# A Nanobody Facing Two Arginines and a Greasy Loop

Some binding sites ask for one kind of chemistry. This one asks for two, side by side. Part of the surface is a helix carrying positive charge, and next to it runs a loop rich in proline and other nonpolar residues, with stretches of backbone open to hydrogen bonding. A binder has to answer the charge without spoiling the greasy contacts. The target is interferon-stimulated 20 kDa exonuclease-like 2 from the blood fluke Schistosoma japonicum, and the binder is a nanobody, a single antibody domain. Every structure and every binding outcome described here is calculated, not measured at the bench.

Target sequence: MVGVGPENSNALGRISIVGYAGEVLCNITVKPEGEVCDYRTSWSGLREEDMLHAMPYPYVRKQVESIMHNRIVVGHMLENDFAVLNVKHPPHLVRDTGKVPYPKLLAGFPIQIPIGLRALTLRLFGISIQNAEHCSIEDARASMAIYRLVKNMWEADLLKTSQ

Starting nanobody: EVKLVESGGGLVQPGGSLRLSCAASGSISRFQLVGWYRQTPGKQRDLVADIFFDGGTIYGDSVKGRFTISRDNTKNTVYLQMNSLKPEDTAVYYCYGSDYDDKDYWGQGTQVTVSS

Here is the predicted structure of the unmutated complex.
């Protein structure tokens, strides 16, 4: 079981994967296709100097697919991350904390309103993430922590609907 | 484009009080979360206080019991009441908002200095 925490933009600049206990399994800066004109450092957490060590996109995709193979993948609003990486993952092995009601119910939020990872983490744990620059390791750890908080209820419901 | 403009910063003696205001150029009811963060030179921005759309509040450990965040949706304004101020509260204070599309908005900052 791994948690994915890419940057919050539509363009993939860094991807991090953590294990169930929060241990870093992958933290790769991705070289986007084409020349980078604006790093958006205040929001993305990336700088031009970070791109000097960035890995090619096909290499990153292969590493991510290898880590995700036959594992439950945990994240928040994962569809964008999968689309940017151009990867597929079996739906029964996906746990998207942004697509289920359990974290919102525990946090006391209306289930029909989309709630961001920052707000959810702050409400549930009192921990502030993404204070100035988004950190993909921090995001991956937060998503995994939310999953672990609600997983007993969530997984029990999945077993009921399989009947 | 939504703009956040802070006011109310300045110089105050230890033990004193100060009230910060943050005016939004649009409705603050568009935000799932609004609040205040502070930064000293060479350090990351730290949580001071956040208030959720439903009225719930969260405070940084160092300000609990001394600071109070509130919002007035009719005035599109977020307030930070700072009491019992200490020299370590000296920082640039930033207004912050996160909308329901998870987009972040930051103000330009206002300086608060606590000094005898």
């Amino acid at each position: 079981m791994v948690g994915v925490g890419p940057e919050n933009s539509n363009a993939l600049g860094r991807i991090s994967i953590v294990g169930y206990a929060g241990e870093v399994l992958c933290n790769i800066t991705v070289k986007p296709e084409g020349e980078v004109c604006d790093y958006r450092t205040s929001w993305s957490g990336l700088r031009e100097e970070d791109m000097l060590h960035a890995m090619p996109y096909p290499y990153v995709r292969k590493q991510v697919e290898s880590i995700m193979h036959n594992r439950i993948v945990v994240g928040h609003m994962l569809e964008n991350d999968f689309a940017v990486l151009n990867v597929k993952h079996p739906p029964h092995l996906v746990r998207d904390t942004g697509k289920v009601p359990y974290p919102k119910l525990l946090a006391g939020f209306p289930i029909q309103i989309p709630i961001g990872l920052r707000a959810l983490t702050l409400r549930l744990f009192g921990i502030s993430i993404q204070n100035a620059e988004h950190c993909s390791i921090e995001d991956a750890r937060a998503s995994m922590a939310i999953y672990r908080l609600v997983k007993n209820m969530w997984e029990a419901d999945l077993l009921k609907t399989s009947q | 484009e939504v703009k956040l403009v802070e006011s109310g910063g300045g110089l105050v003696q230890p033990g004193g009080s100060l009230r910060l205001s943050c005016a939004a150029s649009g409705s603050i009811s568009r935000f799932q979360l609004v609040g205040w963060y502070r930064q000293t030179p060479g350090k990351q921005r730290d949580l001071v206080a956040d208030i959720f759309f439903d009225g719930g509040t969260i405070y940084g450990d160092s300000v609990k019991g001394r600071f109070t965040i509130s919002r007035d949706n009719t005035k599109n304004t977020v307030y930070l009441q700072m009491n019992s101020l200490k020299p370590e509260d000296t920082a640039v204070y930033y207004c912050y908002g996160s909308d329901y599309d998870d987009k972040d908005y930051w103000g330009q900052g206002t300086q608060v200095t606590v000094s005898s």

Residues are numbered sequentially along each chain. On the target, the helix offers Arg118, Ala119, Leu122 and Arg123, and the loop offers Phe109, Pro110, Ile113, Pro114, Ile115 and Gly116. In the starting model, the binder's Phe52 and Phe53, both in CDR2, cover the greasy side, while Asp54 forms a salt bridge with target Arg123. Tyr96, in CDR3, meets target Arg118. This is the first working design, and each variant is compared with whichever design holds that place at the time.

Variant 1. With the working design as the baseline, isoleucine in place of Phe53 together with tyrosine in place of Asp102 is predicted to lower affinity for the target. Phe53 sits in CDR2 against target Phe109 and Pro110; Asp102 sits in CDR3 against target Gly116. The model finds no settled placement for the variant, so new contacts can't be read. One possible reason is that isoleucine gives up an aromatic face that suits this greasy patch, but the two substitutions can't be separated. The working design stays.

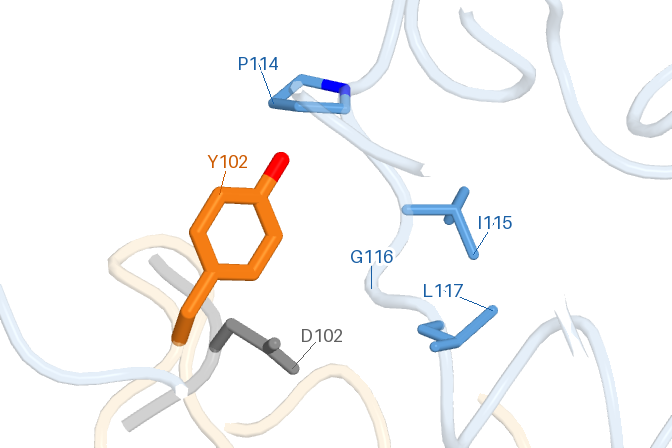
Tyrosine in place of Asp102, laid onto the earlier design's pose, with the old side chain gray, the new one orange, and target residues Pro114, Ile115, Gly116 and Leu117 blue. These views use one predicted model apiece and draw its polar contacts as dashes; only those that persist from model to model count as bonds in the text.

Variant 2. Think of glycine in place of Asp54 plus isoleucine in place of Tyr100 as a predicted downgrade to binding. Asp54, in CDR2, holds the salt bridge with target Arg123, and Tyr100, in CDR3, rests on target Ile113. Glycine has no side chain to offer the arginine, which probably hurts, though the share due to Tyr100 is unknown. The variant's pose is too uncertain to interpret, and the working design is unchanged.

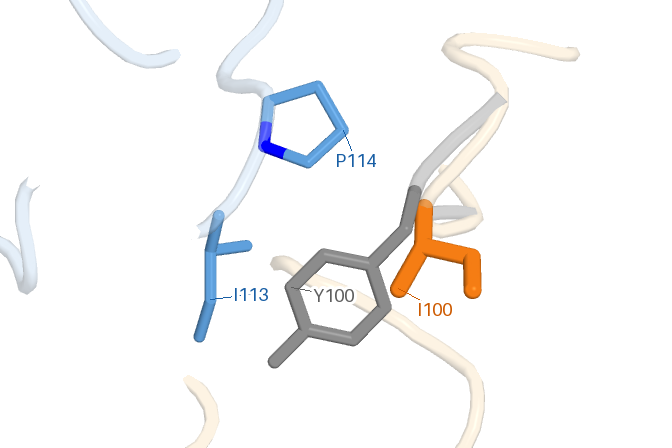
Isoleucine in place of Tyr100, laid onto the earlier design's pose, near target residues Ile113 and Pro114.

Variant 3. Where phenylalanine replaces both Leu33 and Tyr96, this binder's predicted affinity slips. Leu33, in CDR1, makes only light contact with target Arg118 and Leu122. Tyr96, in CDR3, both hydrogen-bonds to and stacks against Arg118. Phenylalanine keeps the ring but lacks the hydroxyl, so a lost polar contact with the arginine is a fair suspicion. The larger side chain at position 33 may matter too, and the model gives no reliable pose to decide. We keep the working design.

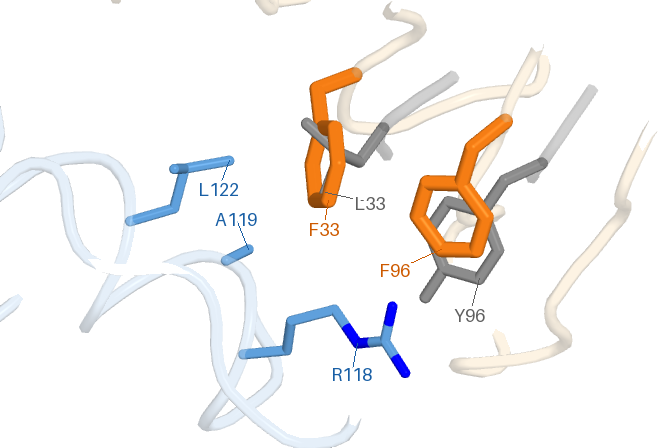
Phenylalanine in place of Leu33 and of Tyr96, near target residues Arg118, Ala119 and Leu122.

Variant 4. Against the working design, leucine in place of Gln32 with glutamate in place of Asp50 is expected to lower affinity for the target. Gln32, in CDR1, uses its side chain to hydrogen-bond to the backbone of target Gly116 and also touches Ala119. Asp50, in CDR2, lies against target Leu122. Leucine can't make that hydrogen bond, which may explain part of the loss, but the longer acid at position 50 arrives at the same time. No dependable pose emerges, and the working design carries on.

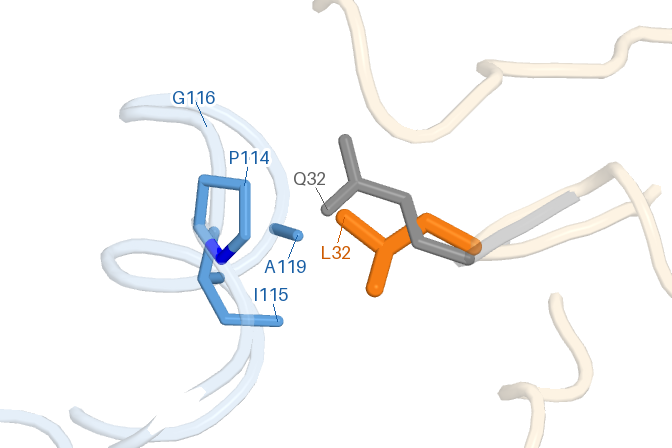
Leucine in place of Gln32, laid onto the earlier design's pose, near target residues Pro114, Ile115, Gly116 and Ala119.

Variant 5. Think of asparagine in place of Gln32 as an upgrade to binding, and a large one by prediction. This substitution stands alone, so the gain belongs to it. The Asn32 side chain hydrogen-bonds to the backbone of both target Pro114 and Gly116, where glutamine reached only Gly116, and it touches Ile115 as well as Ala119. The likely reason is size: the shorter amide seems to fit this stretch of loop better. Nearby, Phe53 gains contact with target Ile113, and Tyr100 shifts from Ile113 to Pro114. Arg45 loses a hydrogen bond its backbone made to target Asn131. This is the new working design.

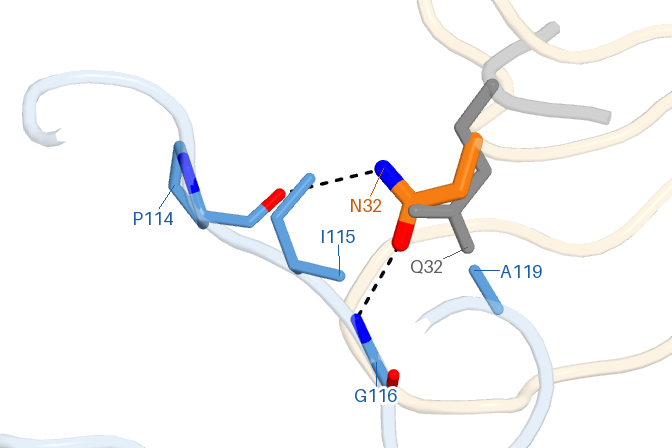
Asparagine in place of Gln32, near target residues Pro114, Ile115, Gly116 and Ala119.

Variant 6. Where histidine replaces Tyr100 and serine replaces Asp104, both in CDR3, predicted affinity climbs, by a plain margin. Tyr100 rests on target Pro114; His100 touches Pro114 and Ile115. Asp104 gives up its hydrogen bond to target His134, and Ser104 only grazes Arg118. The gain may come from the smaller ring settling on the loop, but the pair was never split. Evidently the His134 contact can be spared in this combination. The variant becomes the working design.

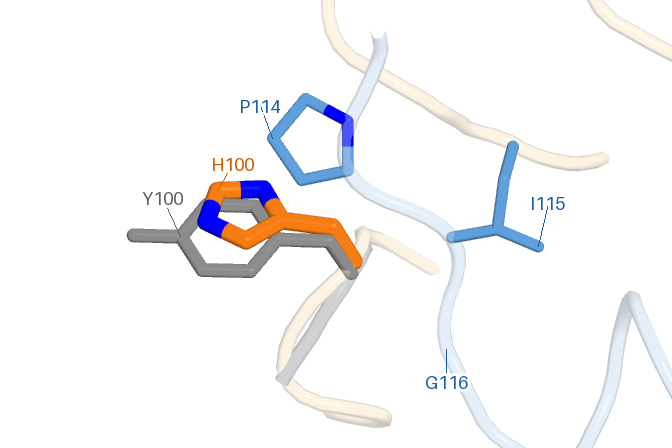
Histidine in place of Tyr100, near target residues Pro114, Ile115 and Gly116.

Variant 7. With the working design as the baseline, glutamate in place of Tyr96 is predicted to keep affinity for the target where it was. Tyr96 hydrogen-bonds to and stacks on target Arg118; Glu96 forms a salt bridge with the same residue. One good answer to a positive charge seems to stand in for another. With nothing gained, the working design keeps its tyrosine.

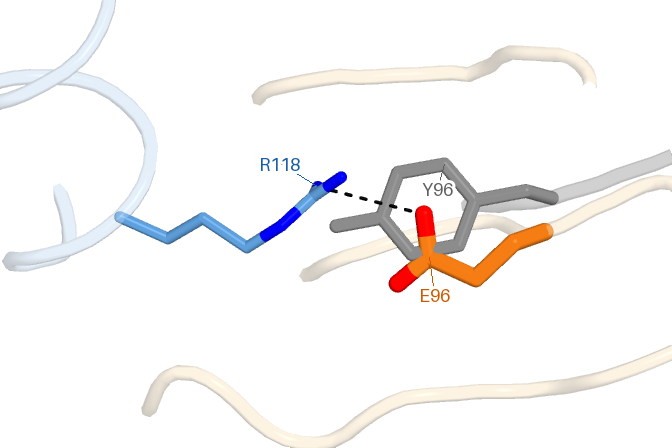
Glutamate in place of Tyr96, near target residue Arg118.

Variant 8. Think of arginine in place of Asn32 plus glycine in place of Asp101 as a steep predicted downgrade. Asn32 holds the two backbone hydrogen bonds to target Pro114 and Gly116, whereas Asp101, in CDR3, has no steady contact with the target. Arginine is much larger and positively charged, a poor match for a snug spot near target Arg118. That is the likelier culprit, but glycine could also disturb the loop, and the model can't place the variant with confidence. The working design remains.

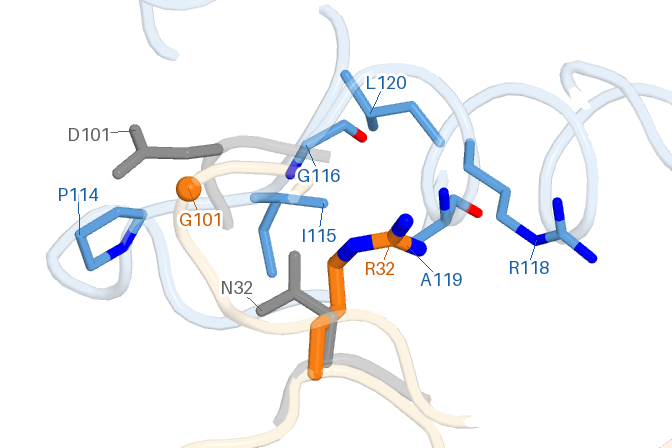
Arginine in place of Asn32 and glycine in place of Asp101, laid onto the earlier design's pose, near target residues Pro114, Ile115, Gly116, Arg118, Ala119 and Leu120.

Variant 9. Where leucine replaces Asp54 and aspartate replaces Ser98, predicted affinity falls sharply. Asp54 pairs with target Arg123 and touches Phe109; Ser98, in CDR3, scarcely meets Arg118. Leucine is nonpolar and can't answer Arg123's charge, which fits the loss. Still, the new acid at position 98 shares the blame to an unknown degree, and the predicted pose is unreliable. The working design holds.

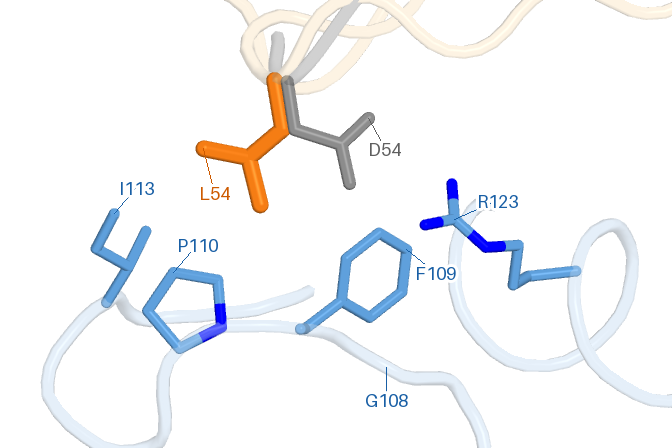
Leucine in place of Asp54, laid onto the earlier design's pose, near target residues Gly108, Phe109, Pro110, Ile113 and Arg123.

Variant 10. Asparagine in place of Asp50 is predicted to leave affinity for the target at baseline. Either residue, from its place in CDR2, lies against target Leu122. The two side chains are nearly the same size and both polar, so the negative charge seems to count for little here. The working design keeps its aspartate.

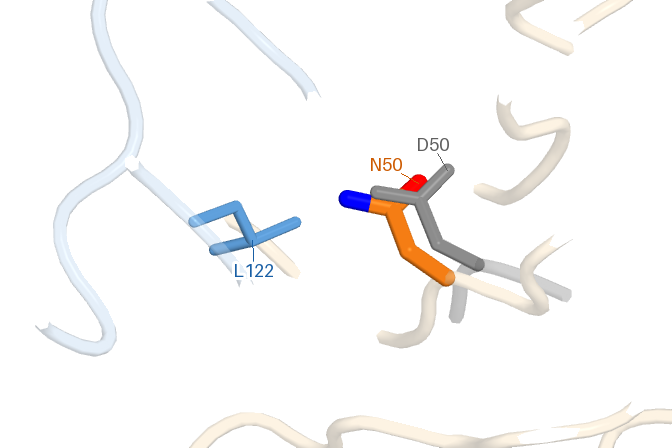
Asparagine in place of Asp50, near target residue Leu122.

Variant 11. Think of tyrosine in place of Phe52 with methionine in place of His100 as a downgrade to binding, as modelled. Tyr52 keeps all of Phe52's contacts, with target Phe109, Ala119, Leu122 and Arg123, and adds a side-chain hydrogen bond to the backbone of Arg123. Met100 keeps Pro114 but trades Ile115 for Ile113. The contacts alone don't say which substitution costs more. The working design stays put.

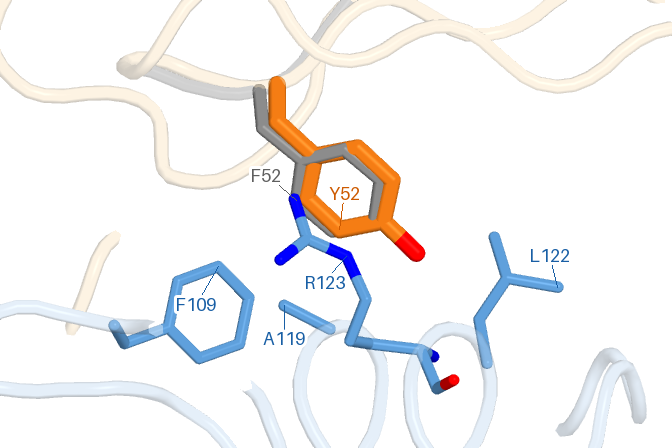
Tyrosine in place of Phe52, near target residues Phe109, Ala119, Leu122 and Arg123.

Variant 12. Where tyrosine replaces Phe52 alone, this binder's predicted affinity slips. The contacts match those of the previous variant: everything phenylalanine touches, plus the hydrogen bond to the backbone of target Arg123. An extra bond therefore comes with a weaker prediction. Perhaps the added hydroxyl is costly in so greasy a setting, though the contacts don't show it. Phe52 stays in the working design.

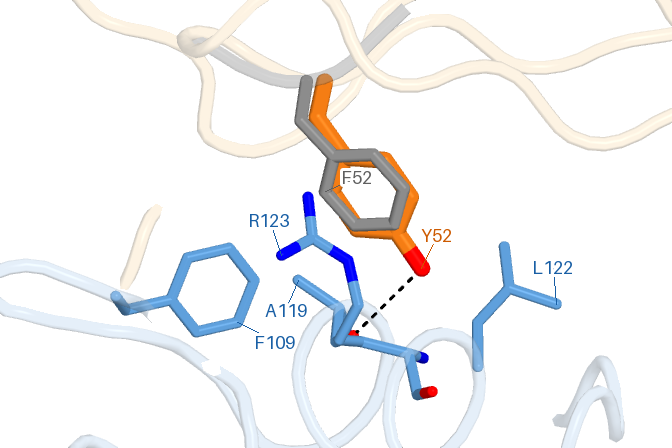
Tyrosine in place of Phe52, with no other substitution, near target residues Phe109, Ala119, Leu122 and Arg123.

Variant 13. With the working design as the baseline, asparagine in place of Asp102 is predicted to lower affinity for the target. In the current model, the Asp102 side chain hydrogen-bonds to the backbone of target Leu117 and Arg118 and also touches Gly116, Leu117 and Gln130. Asn102 keeps the hydrogen bonds but loses Gln130, and His100 loses Ile115. Asparagine is almost the same size but uncharged, so the missing negative charge near Arg118 is a plausible cause. The working design is retained.

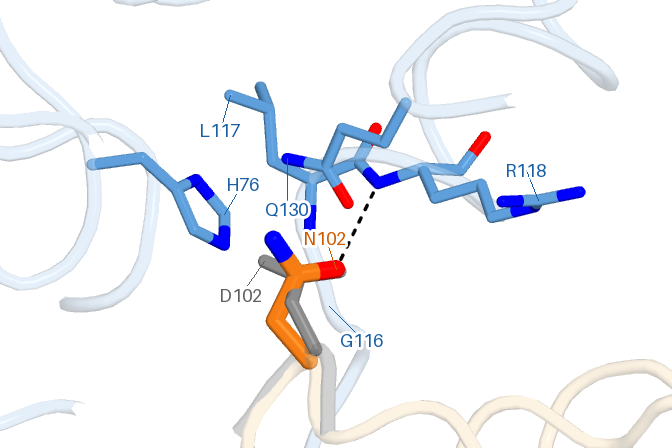
Asparagine in place of Asp102, near target residues His76, Gly116, Leu117, Arg118 and Gln130.

Variant 14. Think of aspartate in place of Lys103 as a severe downgrade, by prediction. Lys103, in CDR3, has no steady contact with the target, while Asp103 hydrogen-bonds to target His134. The whole binder also settles in a different pose, so that one new bond can't be weighed by itself. Reversing the charge here may upset the arrangement of the loop. The working design is untouched.

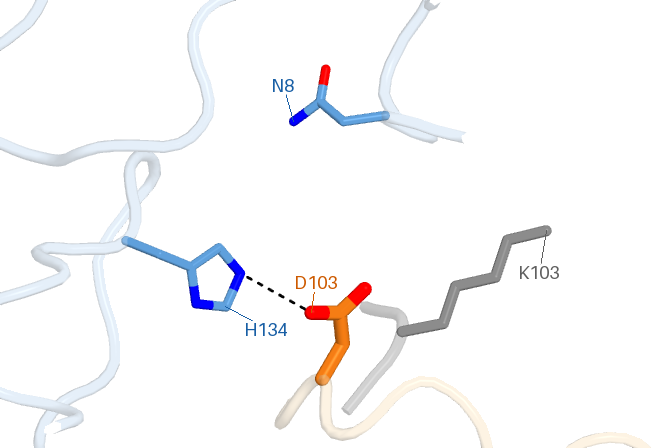
Aspartate in place of Lys103, near target residues Asn8 and His134.

Variant 15. Where leucine replaces Asp50, predicted affinity slips. Asp50 lies against target Leu122; Leu50 makes only glancing contact with Leu122 and Arg118. Asparagine was tolerated here, so the trouble with leucine is probably its lack of polarity rather than the lost charge. Asp50 remains in the working design.

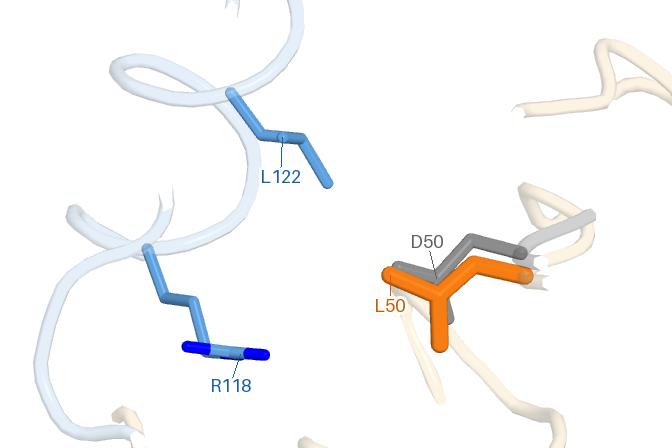
Leucine in place of Asp50, near target residues Arg118 and Leu122.

Variant 16. Methionine in place of Val34 with valine in place of Ile58 is predicted to raise affinity for the target, by a plain margin. Position 34, in CDR1, has no steady contact with the target before or after. Position 58, in CDR2, touches target Leu122 either way, and Leu33 even loses its contact with Ala119. The contacts don't explain the gain, and the pair can't be divided. Both substitutions enter the working design.

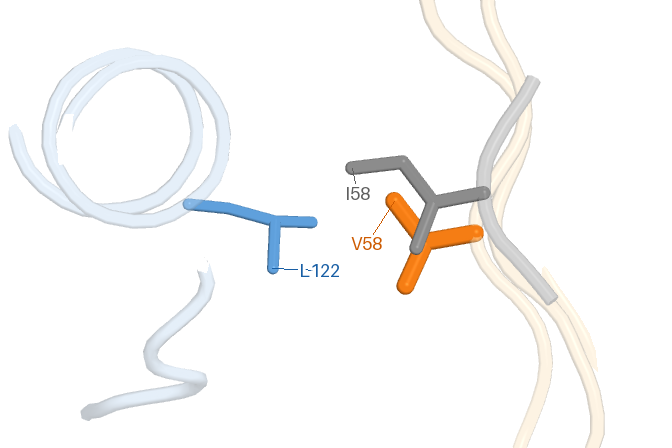
Valine in place of Ile58, near target residue Leu122.

Variant 17. Think of asparagine in place of both Gly56 and Asp102 as a marked predicted downgrade to binding. Position 56, in CDR2, merely grazes target Arg123 before and after. Asn102 keeps its side-chain hydrogen bond to the backbone of Arg118 but loses the one to Leu117, along with its packing on Gly116, Leu117 and Gln130; its own backbone now bonds to His134. Losing the charge at position 102 was already unfavorable by itself, and what Asn56 adds is unclear. The working design continues.

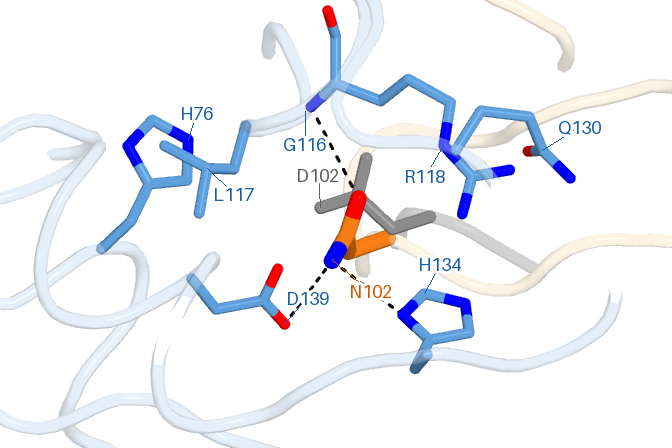
Asparagine in place of Asp102, near target residues His76, Gly116, Leu117, Arg118, Gln130, His134 and Asp139.

Variant 18. Where glutamate replaces Asp102, predicted affinity drops steeply. Glu102 keeps the negative charge and gains hydrogen bonds to target Gln130 and, through its own backbone, to His134. It loses the bond to the backbone of Arg118. The extra length is the likely problem, since charge alone doesn't rescue the position. Asp102 stays.

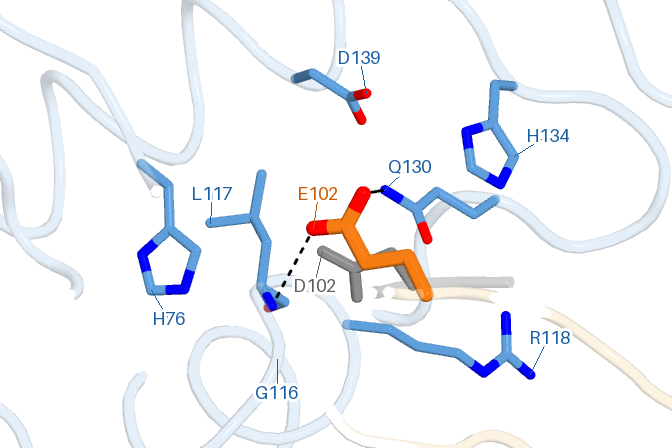
Glutamate in place of Asp102, near target residues His76, Gly116, Leu117, Arg118, Gln130, His134 and Asp139.

The best design overall is therefore the one from variant 16. It carries Asn32, Met34, Val58, His100 and Ser104, and its predicted affinity is far better than the start's, with moderate confidence in the modelled interface.

Final nanobody: EVKLVESGGGLVQPGGSLRLSCAASGSISRFNLMGWYRQTPGKQRDLVADIFFDGGTVYGDSVKGRFTISRDNTKNTVYLQMNSLKPEDTAVYYCYGSDHDDKSYWGQGTQVTVSS

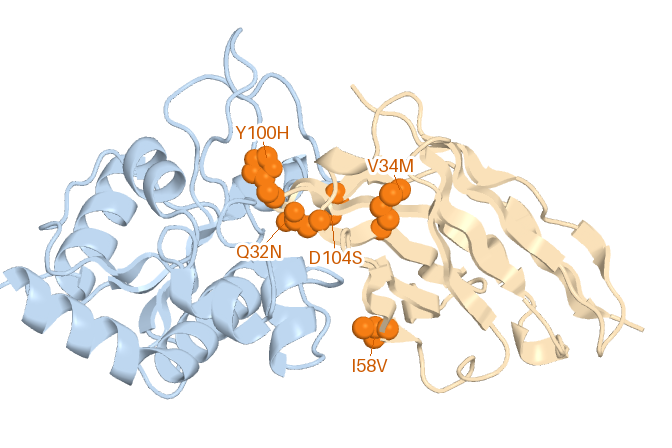
The whole final complex, with the target pale blue, the binder pale orange, and the side chains that differ from the start shown as orange spheres.

So what does this target want from a binder? The predictions favor a short amide at position 32, where asparagine clearly beats glutamine at bonding to the loop backbone; leucine and arginine fared poorly there, though always with a partner. They favor aspartate at position 102, because removing its charge or adding length each hurts alone. Position 52 wants a plain phenylalanine against the greasy patch, and an added hydroxyl doesn't pay. Position 50 wants a small polar side chain, aspartate or asparagine, rather than leucine.

Facing the arginines, position 96 accepts tyrosine or glutamate opposite Arg118, and an acid at position 54 looks valuable opposite Arg123, though both attempts to remove it came with other substitutions. Keeping Phe53 and choosing histidine at position 100 are reasonable on the same uncertain footing. The predictions also advise leaving Lys103 alone, even though it touches nothing steadily. The broader lesson is that an extra hydrogen bond is no guarantee of a better prediction: at positions 52 and 102, the fit of the side chain seems to matter more than the number of bonds.